# Shaping a minibinder for a Barstar family protein

The target is a Barstar family protein from Cyanophyceae, or possibly one domain of it: MKPEYVLDGRRTTTLETFYAEVGQVLLNGQPWGENLDALHDVLRGDYGHLPETFRLVWQHTQVAQTALGYPHTIAQLTQRLRDCHPTVLIKTAWALRTALRGQGPTVYDWLVALIREHPNVELVLIE

The starting design is a 73-residue minibinder with three helices: MSFEDMSKEELEELKREMEEQAKSKKPKIKLSSSIYKEIYKTLESVFEKIKKNKNFSNGLFLKKFIKILLSLI

Predicted structure:
Amino acid sequence: MKPEYVLDGRRTTTLETFYAEVGQVLLNGQPWGENLDALHDVLRGDYGHLPETFRLVWQHTQVAQTALGYPHTIAQLTQRLRDCHPTVLIKTAWALRTALRGQGPTVYDWLVALIREHPNVELVLIE
Amino acid sequence: MSFEDMSKEELEELKREMEEQAKSKKPKIKLSSSIYKEIYKTLESVFEKIKKNKNFSNGLFLKKFIKILLSLI
């Protein structure tokens, strides 16, 4: 049977608490980079103790999707504008404007898309 | 610091999105005034960075972009 890991959407209500849940569930509490680039490394299996393929079940995604919605996305993009490289200032500012109008992807959408880039991970979304 | 790293395809797509957004009547997301104040300060900082970048080669695009960005505020 394929190993299964369960994320609780009631605990993944910010990007930061999503990273914390990943660390607890996938990495058995080991410290990790806690950013989107490092999340690719986690899902790729670079941390050595994850199986080569696995199921990732995200439960209560209605809660997570609501909490990781446009207000949280706006907060994340605002922070990124303060810290981002000048080459992405225009794209990031436009993403913020789009999110302020309730359009474009949310943080929830970023995470789902990121996980789906990894074919070794079978993502299961449970509302 | 250079805004010229955006590809021609990316710039054309952004120009298209800007035109579509100019037609949009969707209301702004409801946020507290303190959050909007933070957003305004951040966008003003970005605007100053863009204005100071003497390597920026697409002045007409930049002017239209900044106008659209500030109209949200």

The site is mostly helical. The target offers hydrophobic side chains at Ile74, Leu81, Leu89, Ile90, Trp94 and Leu100, interspersed with positive charges at Arg82, Lys91, Arg97 and Arg101, while Pro86 and Thr87 lie in a loop.

All structures and binding outcomes here come from computation, not measurement. Each candidate is built from and compared with the reference, meaning the best design so far, and its changes carry forward only if it becomes the new reference.

## The binder's loops and helical faces

The first candidate combines Glu4Gly in the N-terminal loop with Phe61Tyr in helix 3, and is predicted to weaken binding. Position 4 has no stable contact in either form. Phe61 grazes the target's Ile90, a touch that tyrosine loses, and the binder's Met1 and Phe3 also give up contacts. Either change could be responsible.

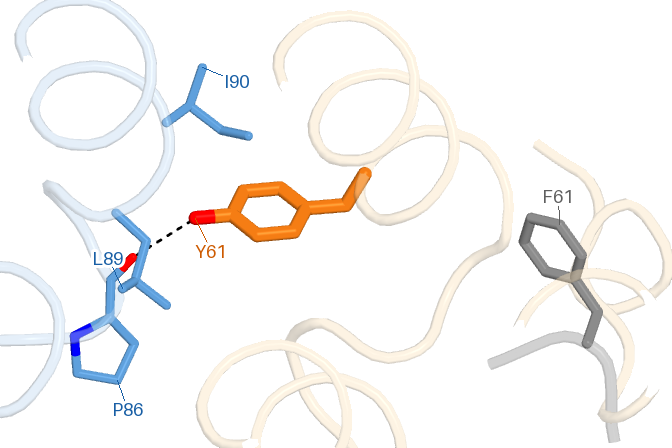
Phe61Tyr near target Pro86, Leu89 and Ile90, with the old binder overlaid on the new pose, the old side chain gray, the new one orange and target residues blue. Only one of the repeated predictions is pictured each time, with dashes for its possible hydrogen bonds; a bond that most other predictions lack is treated as absent in the text.

Leu31Val, in the loop before helix 2, comes with Lys49Asn in that helix. Together they are predicted to weaken binding. Leucine reaches the target's Pro71 and Ile74, whereas valine reaches only Ile74, and asparagine loses the lysine's contact with target Leu89. Both replacements may simply be too short.

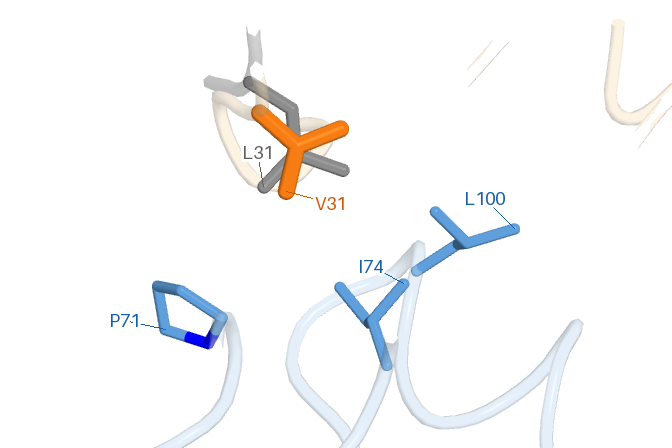
Leu31Val beside target Pro71, Ile74 and Leu100.

Pairing Gln21Ile in helix 1 with Glu38Asp in helix 2 is predicted to weaken binding. Gln21 lies against the target's Trp94 and hydrogen-bonds to its Arg97 and Gln103. Isoleucine has no polar group for such bonds and rests on target Arg101 instead. Aspartate preserves the salt bridge to target Arg82, so the more visible loss is at position 21.

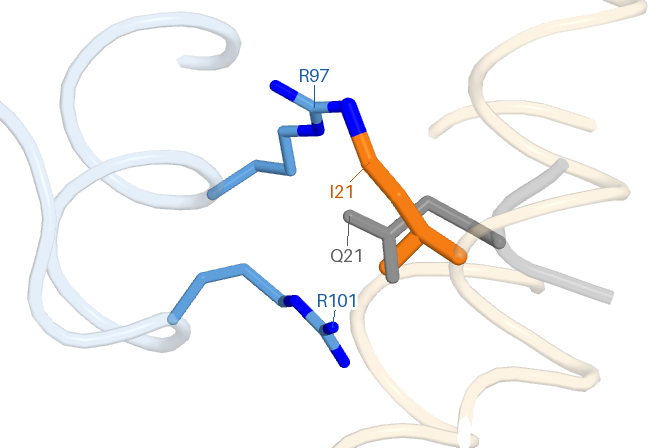
Gln21Ile near target Arg97 and Arg101, with the old binder overlaid on the new pose.

With Glu17Asp in helix 1 and Lys26Glu in the following loop, binding is predicted to weaken. The shorter aspartate still touches the target's Trp94 but no longer hydrogen-bonds to it. Glu26 lies against target Arg101 and Gln103, yet forms no salt bridge and loses the backbone hydrogen bond to Arg101. Placing opposite charges nearby does not guarantee that they pair.

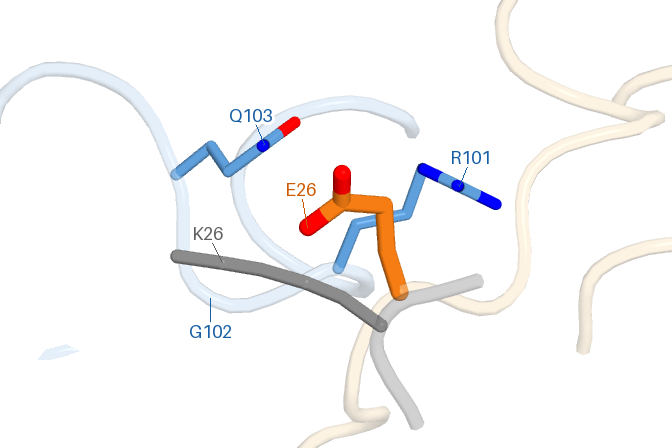
Lys26Glu beside target Arg101, Gly102 and Gln103.

## Around the target's Ile90 and Leu100

The next candidate carries Ile29Tyr in the loop before helix 2 and Phe65Ile in helix 3. It is predicted to weaken binding sharply. In the reference, Ile29 nestles among the target's Tyr70, Ile74, Leu100 and Gly102, while Phe65 covers its Ile90, Ala93 and Trp94. Reshaping both plausibly spoils the fit, but the modelled complex is too uncertain to show how.

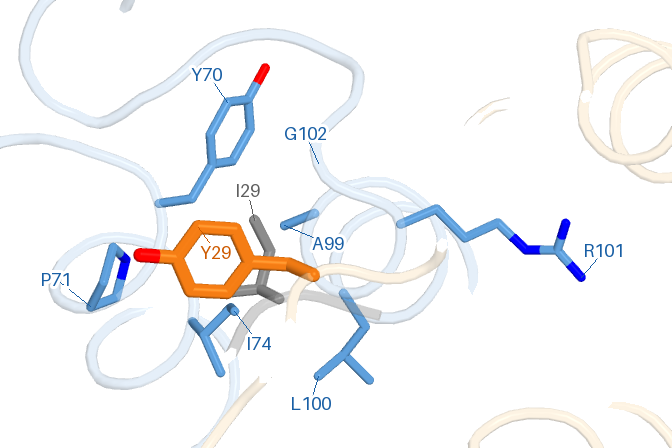
Ile29Tyr with target residues including Tyr70, Ile74, Leu100 and Gly102.

Leu14Met in helix 1 and Glu38Arg in helix 2 are predicted to weaken binding greatly. Position 14 shifts from the target's Trp94 to its Ile90. Reversing the charge at position 38 removes the salt bridge to target Arg82, leaving only a light touch on Thr78. Repulsion between the arginines may add to the cost.

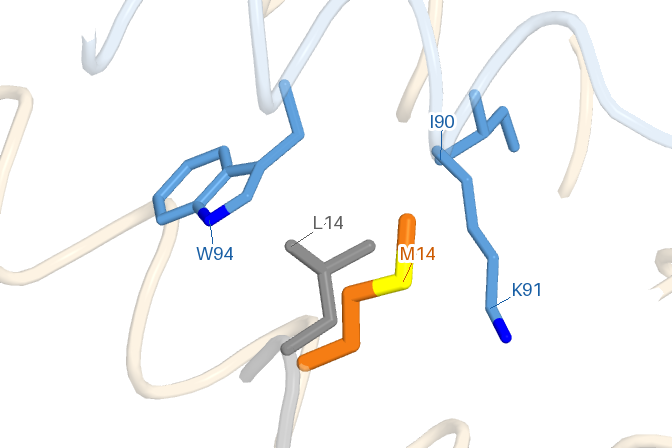
Leu14Met near target Ile90, Lys91 and Trp94.

Met6Phe in the N-terminal loop, together with Val46Ala in helix 2, is predicted to strengthen binding. Methionine meets only the target's Ile90, while the broad phenyl ring also lies against Lys91. Alanine keeps target Leu81 but releases Leu89, and the binder's Leu43 now joins in on Leu81. Wider coverage by the ring or a resettled helix could explain the gain. This candidate becomes the reference.

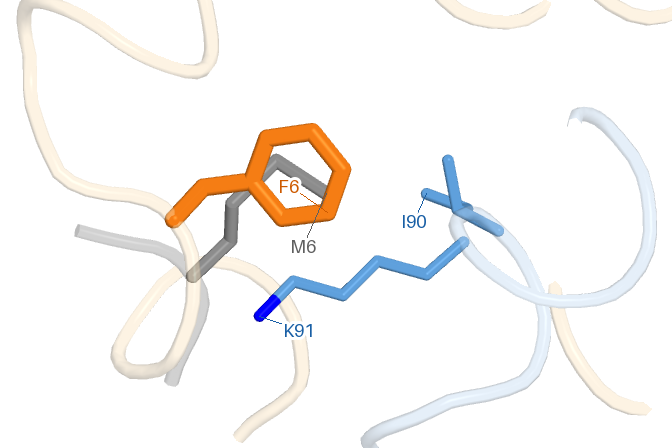
Met6Phe beside target Ile90 and Lys91.

A candidate with Phe6Gln and, in helix 2, Thr42Gln is predicted to weaken binding substantially. Polar Gln6 gives up the ring's contacts with the target's Ile90 and Lys91. Thr42 fits against target Thr78 and Leu81 and hydrogen-bonds to Arg82, whereas the longer glutamine only skims them, suggesting that this spot suits a compact side chain.

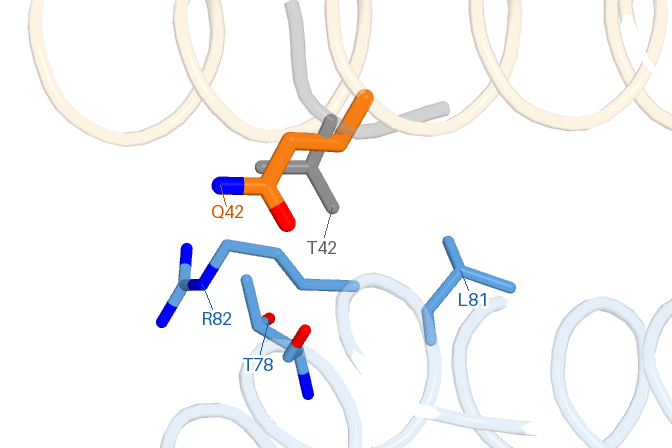
Thr42Gln beside target Thr78, Leu81 and Arg82.

The loop changes Ser24Gln and Phe56Ser are predicted to weaken binding. Ser24 hydrogen-bonds to the target's Arg101 through both backbone and side chain, while glutamine bonds to its Gln103 instead. At position 56, serine loses the ring's contact with target Ile90, probably leaving that hydrophobic surface less covered.

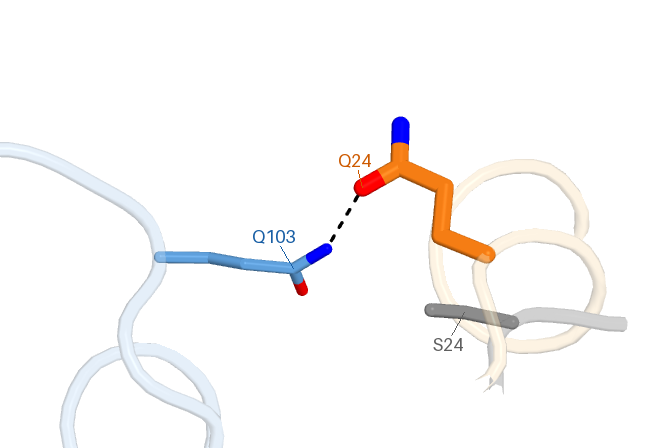
Ser24Gln near target Gln103, with the old binder overlaid on the new pose.

When Met1Gln at the N-terminus accompanies Tyr36Ala in helix 2, binding is predicted to weaken markedly. Neither residue at position 1 holds a contact. Tyr36, however, leans on the target's Leu100, which alanine does not reach. Removing that ring is the likelier cause, although it is not tested alone.

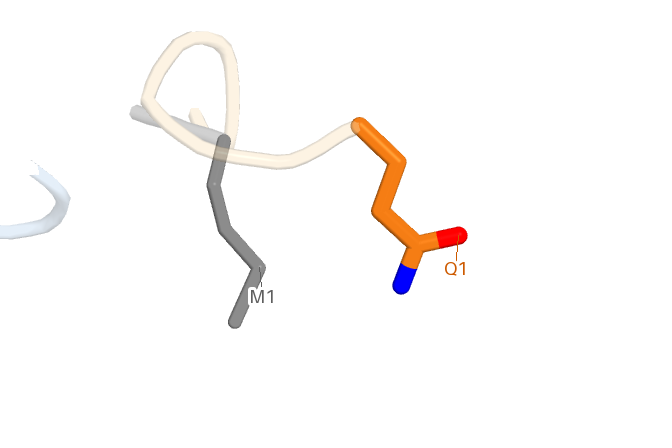
Met1Gln, with the old binder overlaid on the new pose and no target residue close enough to draw.

Phe65His, alone in helix 3, is predicted to weaken binding severely. Histidine keeps none of phenylalanine's contacts with the target's Ile90, Ala93 and Trp94. Its ring is aromatic too, but smaller and more polar, so this patch appears to need hydrophobic bulk.

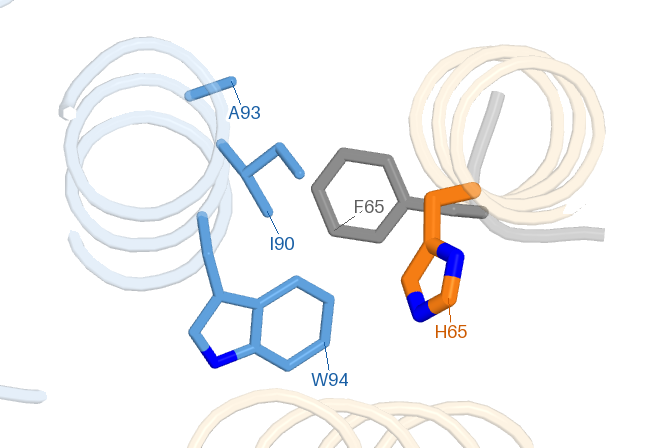
Phe65His near target Ile90, Ala93 and Trp94.

## The target's Thr87 loop and its flanking helices

On its own, Glu4Gly is predicted to strengthen binding. Glutamate has no lasting contact, while glycine brushes the target's Thr87. Elsewhere, binder Ala46 and Ile50 gain contacts with target Leu89 and Ile90, respectively. A more flexible loop may help the binder settle. Gly4 enters the reference, and suspicion for the first candidate's result shifts toward Phe61Tyr.

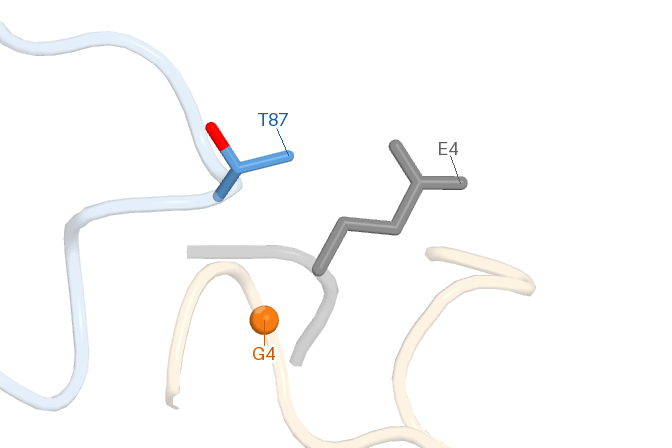
Glu4Gly near target Thr87, with the old binder overlaid on the new pose.

Combining Phe56Tyr, in the loop before helix 3, with Leu69Trp in that helix is predicted to strengthen binding. Tyrosine keeps the ring against the target's Pro86 and Ile90 and adds hydrogen bonds to the backbone of Pro86, Thr87 and Leu89. Leu69 touches target Ala93, Trp94 and Arg97; tryptophan leaves Trp94 but extends to Leu96 and Leu100 and hydrogen-bonds to the Ala93 backbone. Both new side chains pair a broad ring with a polar group that finds a partner, so either could drive the gain. Both join the reference.

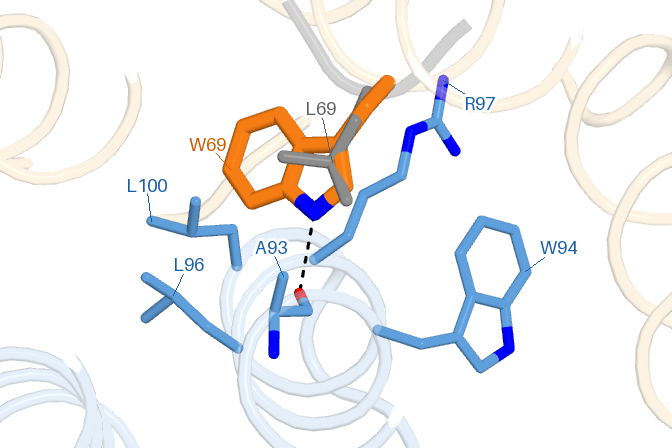
Leu69Trp among target Ala93, Trp94, Leu96, Arg97 and Leu100.

## The rim of the interface

Met1Pro at the N-terminus and Phe61Tyr in helix 3 are predicted to weaken binding considerably. Neither position steadily touches the target before or after. The binder's Asp5 loses its salt bridge to target Lys91 and gains a hydrogen bond to Thr87, which suggests an indirect effect.

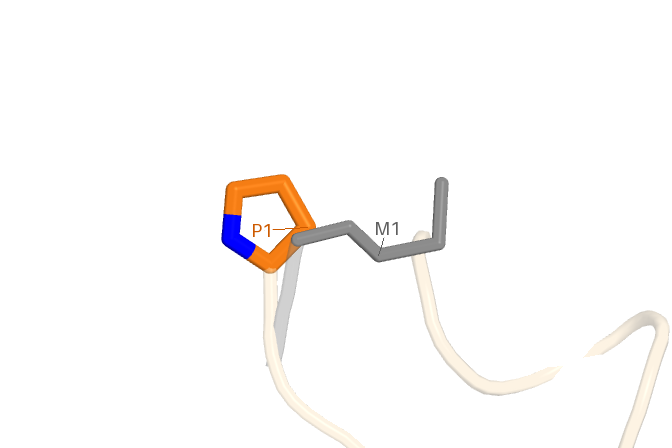
Met1Pro, with no target residue close enough to draw.

With Ser2Asp in the N-terminal loop and Lys49Arg in helix 2, binding is predicted to weaken. Position 2 stays clear of the target. Arginine retains the contact with target Leu89 and adds hydrogen bonds to the backbone of Leu81, Arg82 and Cys84. Meanwhile, binder Asp5 loses its packing against target Thr87 and its salt bridge to Lys91, which may outweigh the new bonds.

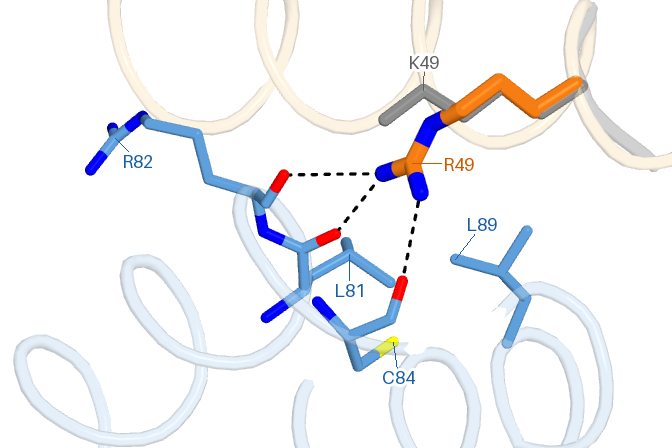
Lys49Arg beside target Leu81, Arg82, Cys84 and Leu89.

Phe61Tyr by itself is predicted to weaken binding sharply. Neither ring has a stable target contact, yet binder Asp5 again parts from target Lys91. Direct contacts do not explain the penalty; perhaps the added hydroxyl disturbs the binder's own packing. This change could also account for the result alongside Met1Pro.

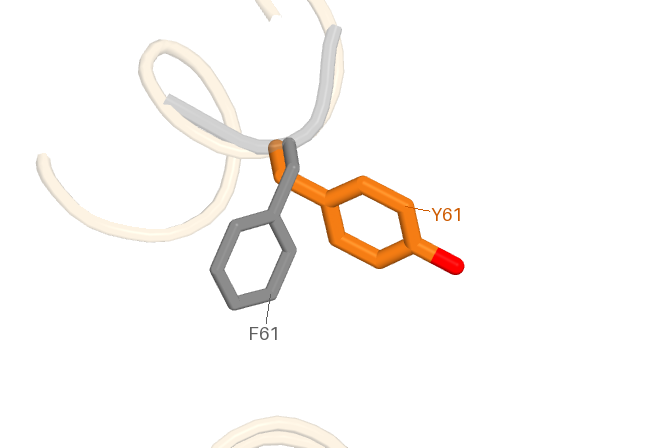
Phe61Tyr, with no target residue near enough to show.

Glu13Ala in helix 1, paired with Phe61Tyr, is predicted to weaken binding greatly. Both positions remain out of steady contact, but binder Gln21 and Ser24 lose their respective hydrogen bonds to target Thr98 and Arg101. Since Tyr61 alone is so costly, the result says little about alanine.

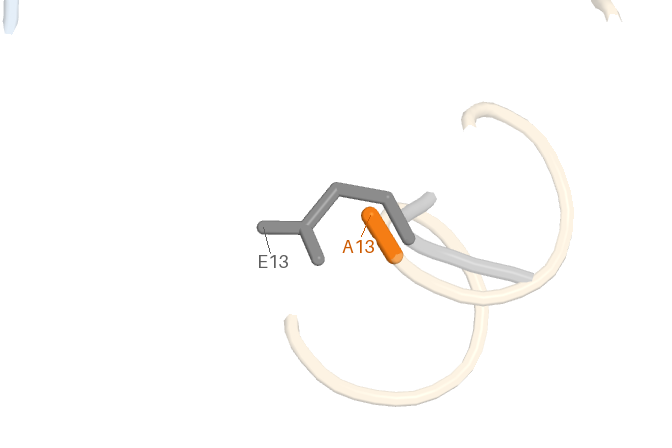
Glu13Ala, with no target residue within drawing range.

Lys30Glu, in the loop before helix 2, comes with Phe61Tyr, and binding is predicted to weaken substantially. Neither position engages the target in either form. Binder Asp5 loses its salt bridge to target Lys91, and Gln21 its hydrogen bond to target Thr98. The charge reversal apparently cannot offset the tyrosine.

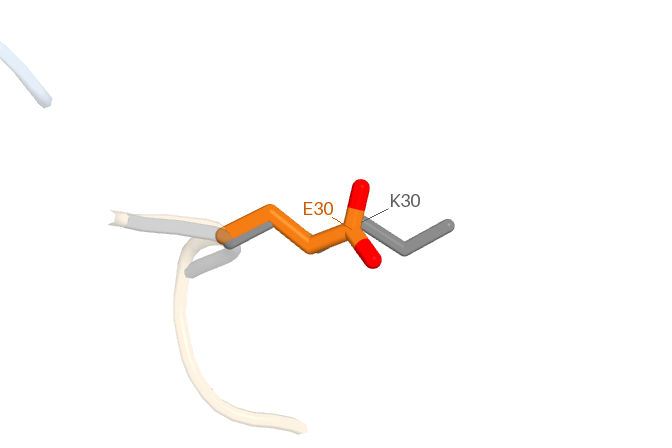
Lys30Glu, with no target residue close enough to appear.

## The whole interface

The best design carries Glu4Gly, Met6Phe, Val46Ala, Phe56Tyr and Leu69Trp, which together are predicted to strengthen binding greatly over the start, with a confidently modelled interface.

Its sequence is: MSFGDFSKEELEELKREMEEQAKSKKPKIKLSSSIYKEIYKTLESAFEKIKKNKNYSNGLFLKKFIKIWLSLI

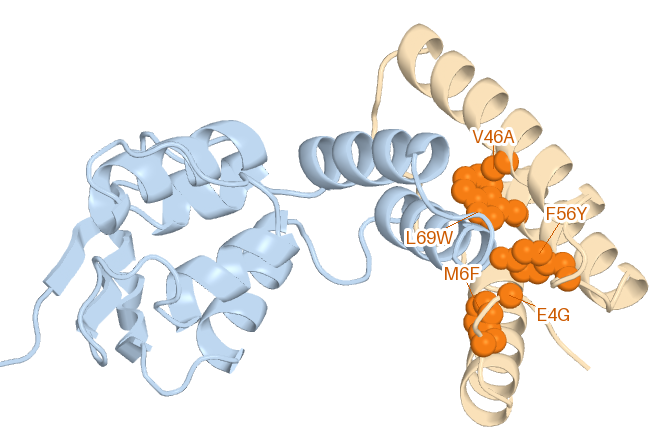
The final complex, with the target pale blue, the binder pale orange and side chains that differ from the start as orange spheres.

The predictions favor hydrophobic cover along the target helix that carries Ile90, Trp94 and Leu100. Binder Phe65 has the clearest individual support. Paired changes also point to aromatic rings at binder positions 6, 36, 56 and 69, with Tyr56 and Trp69 bonding to the target's backbone as well. The binder's aliphatic Ile29 and Leu31 cover target Ile74, Leu14 meets target Trp94, and compact Thr42 and Ala46 sit against target Leu81.

Around this core, the favored design matches the target's positive charges: binder Asp5 and Glu10 pair with Lys91, and binder Glu38 with Arg82. Its Glu17, Gln21 and Ser24 supply hydrogen bonds, and glycine is preferred to glutamate at position 4.

The predictions argue against shrinking the binder's contacting rings or swapping them for small polar groups, and, less certainly, against shortening Leu31 or Glu17 or making position 38 positive. They also favor phenylalanine over tyrosine at position 61, even though that side chain makes no steady contact with the target.